User: Which surface of the bacterial citrate lyase acyl carrier protein does this 64-residue minibinder cover?

Target: MEIKQHALAGTLESSDVQIMIAPANNGISIDLISDVKKQFGKQIEATVRQVLAAYAIENADVQVIDKGALDLVIKARAIAVVERAIEAKDLNWEVL

Starting binder: PTDEEILQKIKKAAVKKGKALGMSDIFADIDGSGVYSAVRELITKVPEENKIKFVERVFEIINQ

Expert: Mainly a hydrophobic patch formed by the target's L72, V73, A76, L91, W93 and L96, bordered by R77, R84 and the polar stretch from E13 to D16. The binder's second and third helices make most of the contacts. Every structure and binding effect discussed here is computed, not measured. Each mutant is compared with the parent sequence, meaning the best design so far.

User: The first mutant changes the binder's A to Q at position 28, a loop site with no lasting target contact, and S to D at 37, which hydrogen-bonds to the target's R77 from helix 2. This would impair recognition. True?

Expert: Not true; predicted recognition stays about steady, and the parent sequence is kept. Q28 finds no partner and D37 only grazes R77, suggesting the hydrogen bond is dispensable.

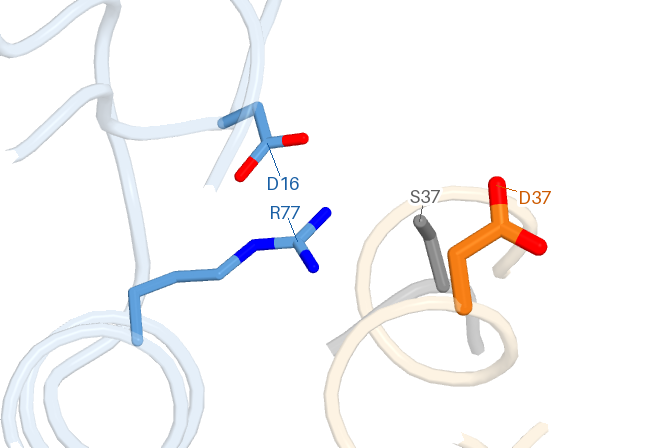
S to D at 37 near D16 and R77, with the old side chain gray, the new one orange and target residues blue. Dashes in these pictures mark polar contacts in a single prediction; the discussion ignores those that don't recur across predictions.

User: L to V at 42 in helix 2, and I to E at 61 in helix 3: good or bad for binding? L42 rests on the target's A76 and L91, I61 on its L72 and L96.

Expert: Bad; predicted binding drops sharply. No reliable bound arrangement emerges. Shortening one hydrophobic side chain and charging another could each spoil the packing.

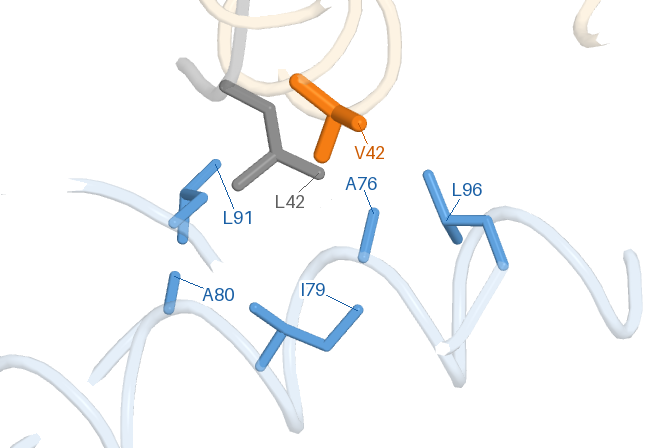
L to V at 42, with target A76, I79, A80, L91 and L96.

User: Loop residue F27 lies against the target's G68. In helix 3, R57 sits near the target's K75, contacts L96 and hydrogen-bonds to its backbone. Does binding survive F to Y at 27 with R to Y at 57?

Expert: No, it is predicted to weaken greatly, leaving the binder's placement uncertain. Tyrosine may miss arginine's backbone bond, but either mutation could be responsible.

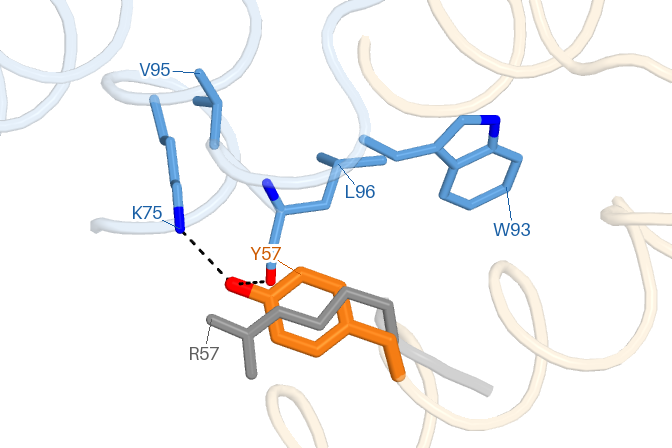
R to Y at 57, with target K75, W93, V95 and L96.

User: Back at the hydrophobic patch, L to I at 42 with I to E at 61 would impair recognition. True?

Expert: True, modelled recognition is severely impaired, with no dependable complex. Both mutants containing E61 fare badly, which casts suspicion on placing a charge against the target's leucines.

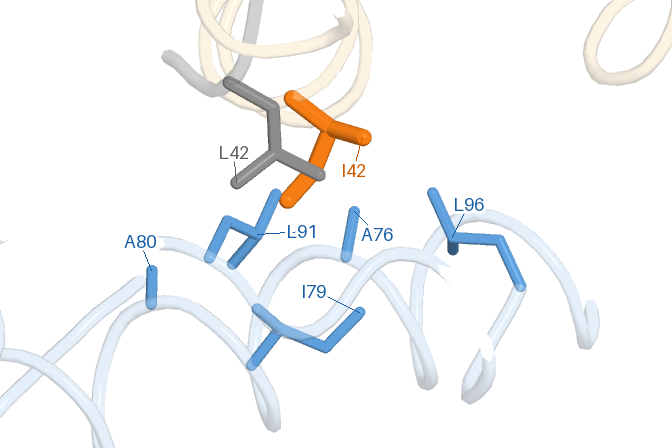
L to I at 42, with target A76, I79, A80, L91 and L96.

User: I to P at 30, a loop residue just brushing the target's S15: good idea or bad?

Expert: Neither, really. Predicted binding holds, and the parent sequence stays. P30 still brushes S15, which the binder's A28 and D29 now engage, while V58 leaves the target's L72. These changes may cancel out.

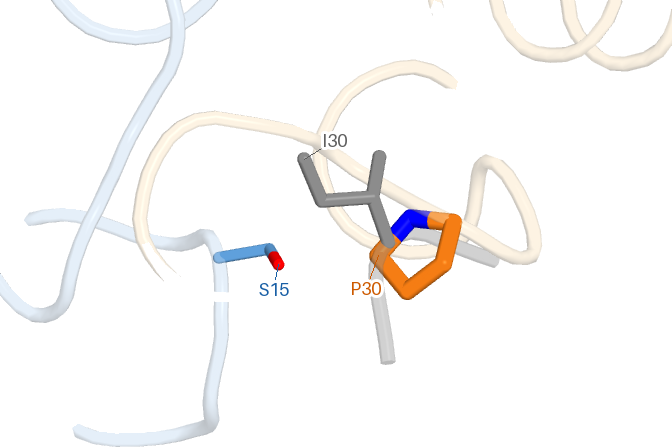
I to P at 30, beside target S15.

User: Does binding survive A to V at 38 with F to Y at 54? A38, in helix 2, nestles against the target's V73 and R77; F54, in helix 3, against W93 and L96.

Expert: No, computed binding falls steeply, and no trustworthy contacts can be assigned. Valine may crowd a tight spot, or tyrosine's hydroxyl may suit its nonpolar surroundings poorly.

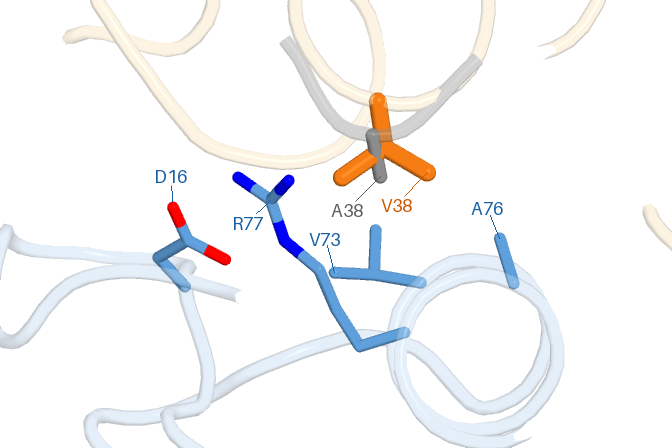
A to V at 38, with target D16, V73, A76 and R77.

User: F to T at 27, beside the target's G68, plus A to W at 38, facing V73 and R77, would impair recognition. True?

Expert: True, the predicted loss is large, and the binder has no clear placement. Tryptophan probably needs more room than alanine leaves, though removing the ring at 27 could also matter.

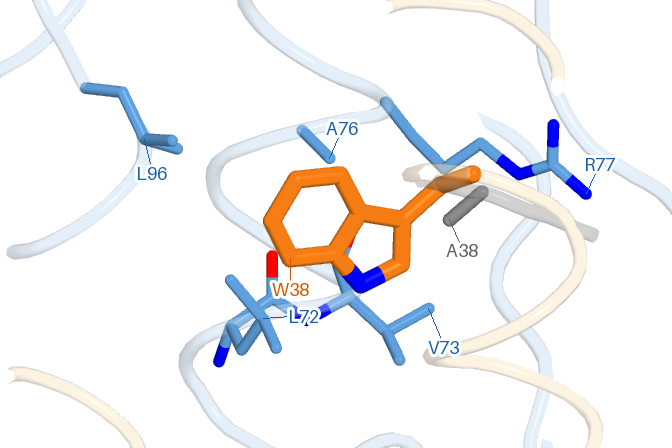
A to W at 38, overlaid on the parent's pose, with target L72, V73, A76 and R77.

User: What about A to W at 38 with M to W at 23, a loop residue skimming the target's L70? Good or bad?

Expert: Bad; expected binding plunges, again without a reliable structure. Every enlargement of A38 accompanies a large loss, suggesting limited space, although none is tested alone.

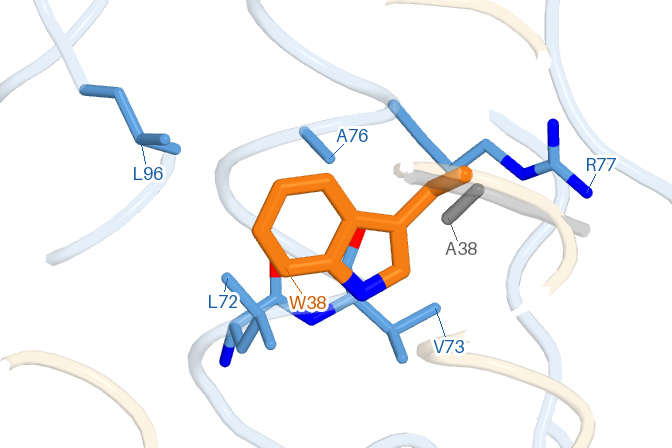
A to W at 38, superimposed on the parent's pose, near target V73, A76, R77 and L96.

User: In helix 2, E41 forms salt bridges with the target's R77 and R84 and touches A80. Does binding survive E to D at 41 together with S to D at 37, R77's hydrogen-bond partner?

Expert: No, it weakens in the prediction. D41 keeps both bridges but loses A80, D37 hardly reaches R77, and the binder's V46 leaves the target's W93. The shorter acid may shift the helix to reach the arginines.

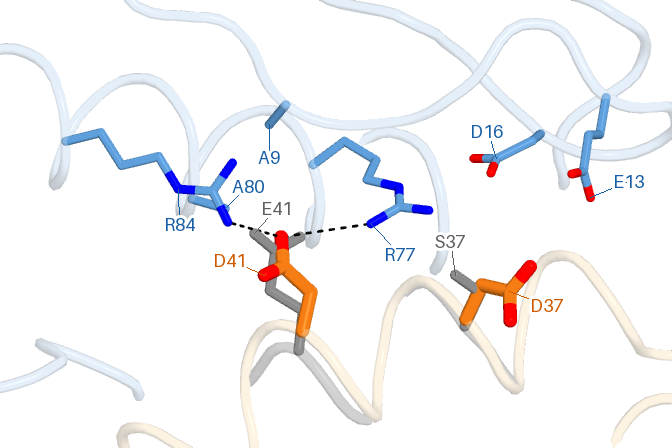
E to D at 41 and S to D at 37, with target E13, D16, R77, A80 and R84.

User: In helix 3, R to A at 57, which holds the target's L96, and V to K at 58, which contacts L72, would impair recognition. True?

Expert: True, and heavily, by the prediction; no convincing complex forms. Alanine cannot supply arginine's hydrogen bond, and lysine brings charge to a hydrophobic contact, so both are plausible causes.

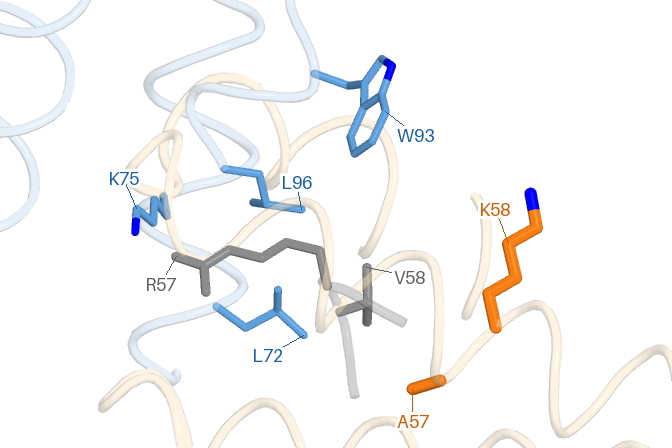
V to K at 58 and R to A at 57, overlaid on the parent's pose, with target L72, K75, W93 and L96.

User: S to D at 37 alone, replacing the serine bonded to the target's R77: good or bad?

Expert: Neither; computed binding is about level, and the parent sequence stands. D37 sits near the target's like-charged E13, perhaps offsetting any attraction to R77. This implicates D41 in the earlier pair, though hardly through A80 alone, since E41 loses that contact here too.

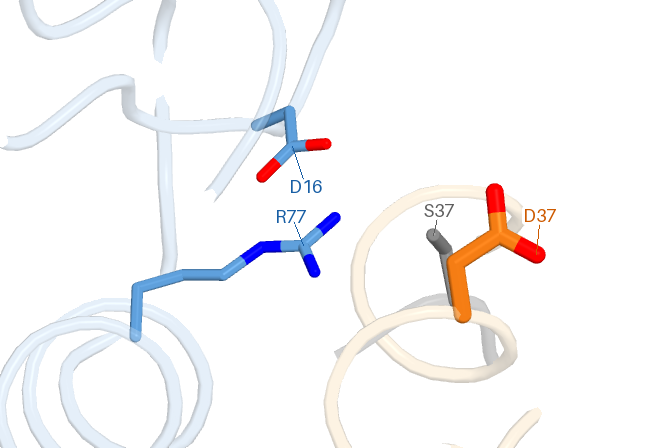
S to D at 37, with target D16 and R77.

User: Does binding survive G to K at 34? This helix 2 glycine scarcely meets the target's S15 and V73.

Expert: Yes, and it is predicted to improve, so this mutant becomes the parent sequence. K34 lies along the target's E13, S15 and D16, forming a salt bridge with E13, while the binder's D29 gains contact with S15. A long, positive side chain probably complements this acidic edge.

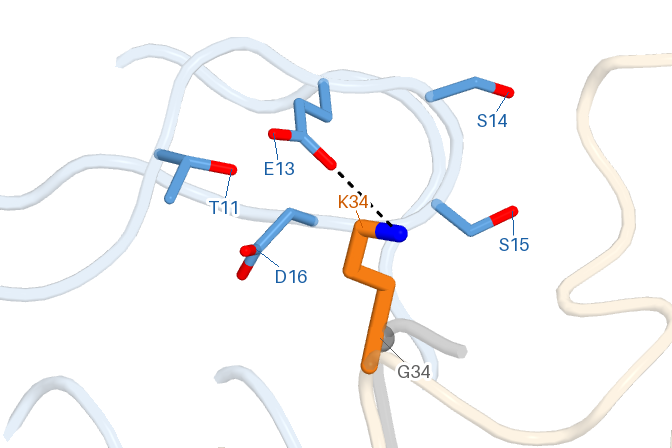
G to K at 34, with target T11, E13, S14, S15 and D16.

User: V to F at 35, in helix 2 against the target's V73, plus V to M at 46, in a loop against W93, would impair recognition. True?

Expert: True, predicted recognition is far poorer, with no settled placement. Both mutations add bulk where valine already makes contact, so either may overfill the interface.

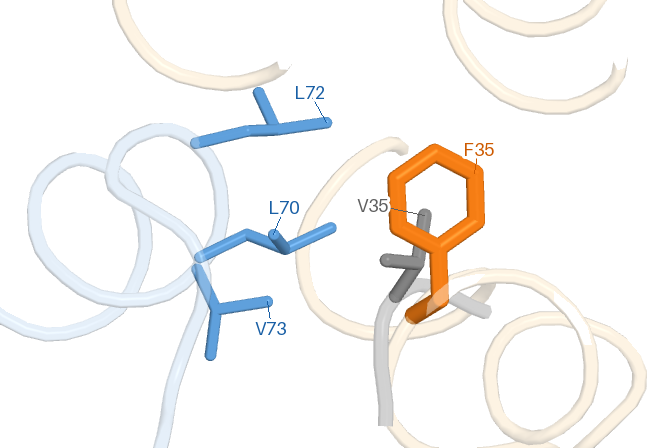
V to F at 35, with target L70, L72 and V73.

User: K to E at 17, in helix 1 and off the interface, with L to I at 42, currently touching the target's A76, I79 and L91: good or bad?

Expert: Good; predicted affinity rises, and both mutations carry forward. I42 keeps those contacts and adds A80, while E17 has no steady partner. The binder's D31 engages the target's S15 and L70 as D29 and M23 release them. Isoleucine may fit better, though the credit cannot be divided. Its tolerance here further implicates E61 earlier.

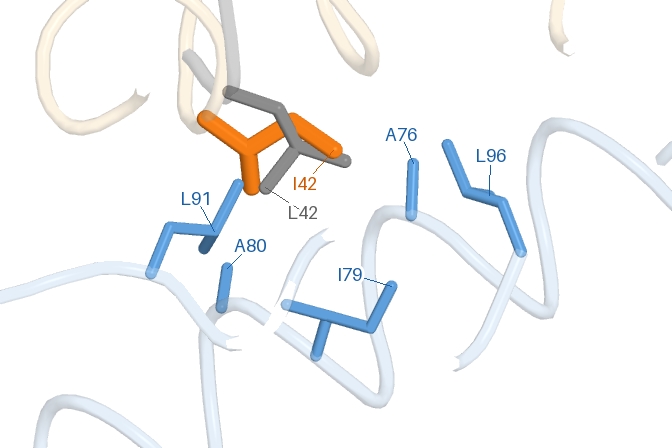
L to I at 42, among target A76, I79, A80, L91 and L96.

User: Does binding survive I to F at 42, within that same cluster?

Expert: No, modelled binding weakens drastically, and the complex becomes uncertain. The site seems to accommodate leucine or isoleucine but not an aromatic ring.

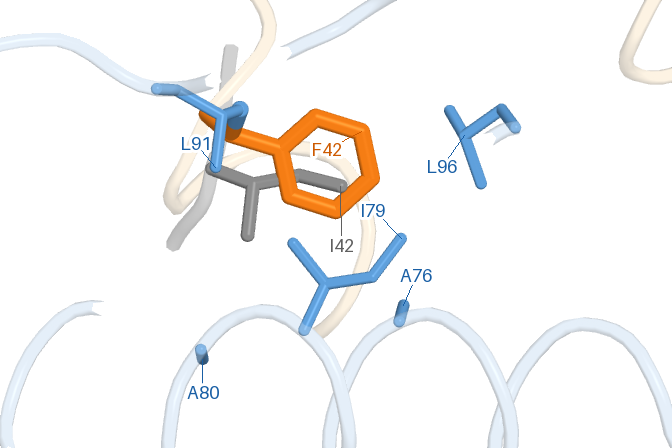
I to F at 42, among target A76, I79, A80, L91 and L96.

User: In helix 3, K to F at 53, which leans on the target's W93, and R to Y at 57, which holds L96, would impair recognition. True?

Expert: True, a severe loss is predicted, with no reliable contacts to inspect. Every mutant replacing R57 fares badly, hinting that its backbone bond matters, but each carries another mutation.

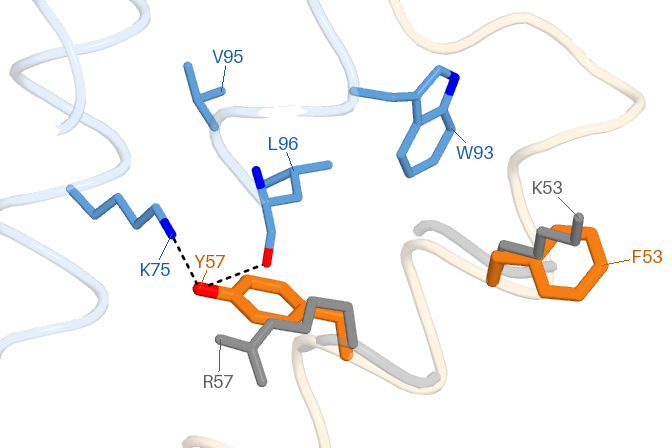
R to Y at 57 and K to F at 53, with target K75, W93, V95 and L96.

User: A to M at 13 in helix 1 and I to F at 43 in helix 2, neither in steady contact with the target: good or bad?

Expert: Good; expected affinity rises, and both join the parent sequence. Neither new residue engages the target, so direct contacts don't explain it. Elsewhere, the binder's I30 meets L70, D31 bonds to S15 through backbone, and K34 bonds to S14's backbone. Altered packing within the binder might be responsible.

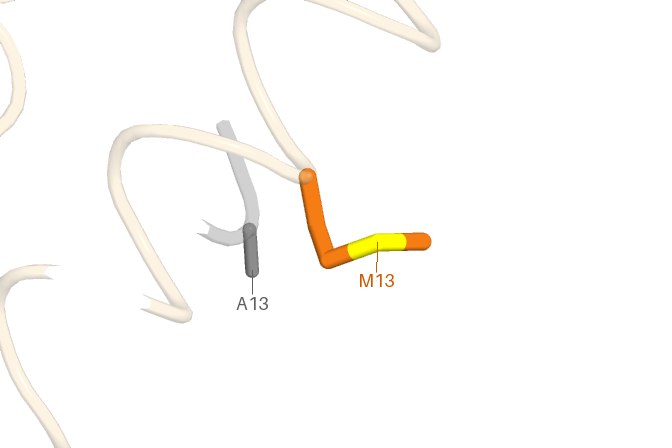
A to M at 13, with no target residue close enough to draw.

User: Does binding survive D to N at 31, the loop residue bonded to the target's S15, with S to D at 37, R77's partner?

Expert: No, predicted binding weakens. N31 hydrogen-bonds to S15 and touches L70, but D37 only grazes R77, and the binder's I30, K34 and V58 lose their links to L70, S14 and L72, respectively. The loop may have shifted unfavorably.

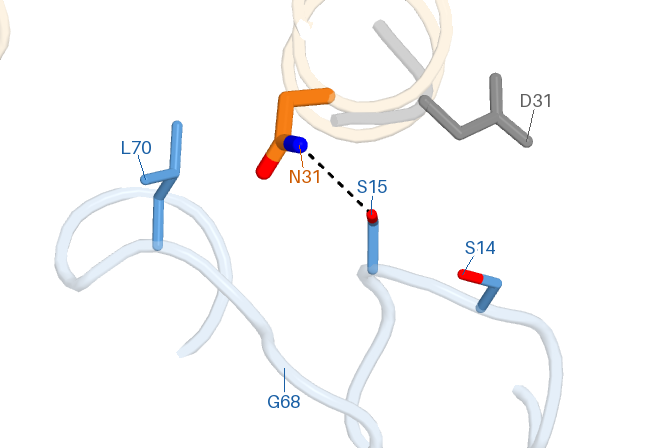
D to N at 31, with target S14, S15, G68 and L70.

User: D to N at 31 alone, at that S15 contact, would impair recognition. True?

Expert: True, computed recognition declines even with S37 retained. N31 again meets S15 and L70, while I30 loses L70, K34 loses its S14 bond and V35 leaves the target's V73. Aspartate's charge may help organize this loop.

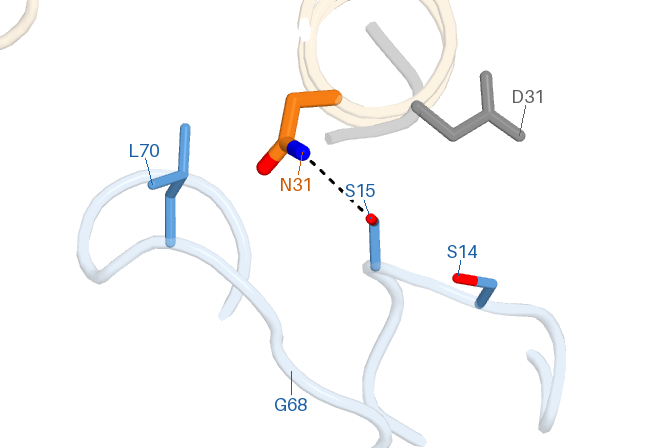
D to N at 31 alone, near target S14, S15, G68 and L70.

User: Which design comes out best?

Expert: The one combining A to M at 13, K to E at 17, G to K at 34, L to I at 42 and I to F at 43. It is predicted to bind far better than the start, with a confidently modelled interface.

Final binder: PTDEEILQKIKKMAVKEGKALGMSDIFADIDGSKVYSAVREIFTKVPEENKIKFVERVFEIINQ

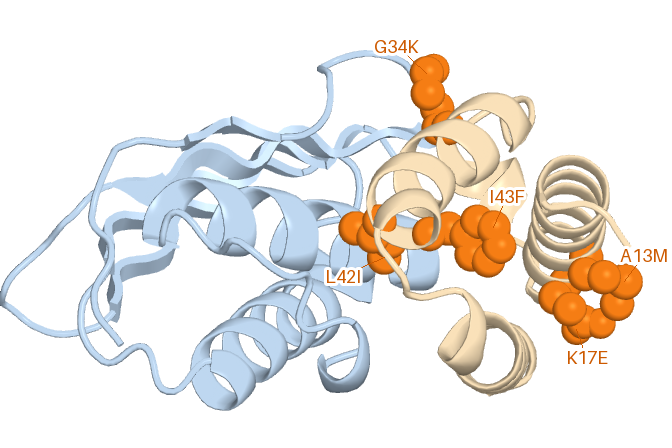
The final complex, with the target pale blue, the binder pale orange and side chains that differ from the start as orange spheres.

User: What does this target want from a binder?

Expert: The predictions favor a closely fitted hydrophobic center. The binder's V35 and small A38 cover the target's V73, I42 sits among A76, I79 and L91, and V39, V58, I61 and I62 surround L72. V46 and F54 meet W93.

Around that center, they favor lysine at 34 for the target's acidic E13, glutamate at 41 for R77 and R84, aspartate at 31 beside S15, and probably arginine at 57 for L96's backbone. Positions 30 and 37 tolerate the substitutions tried, and residues outside the interface, such as 13 and 43 together, can help.

They disfavor phenylalanine at 42 and asparagine at 31. Less certainly, because the mutations come in pairs, they also argue against extra bulk at 35, 38 or 46, a shorter acid at 41, and charge at 58 or 61.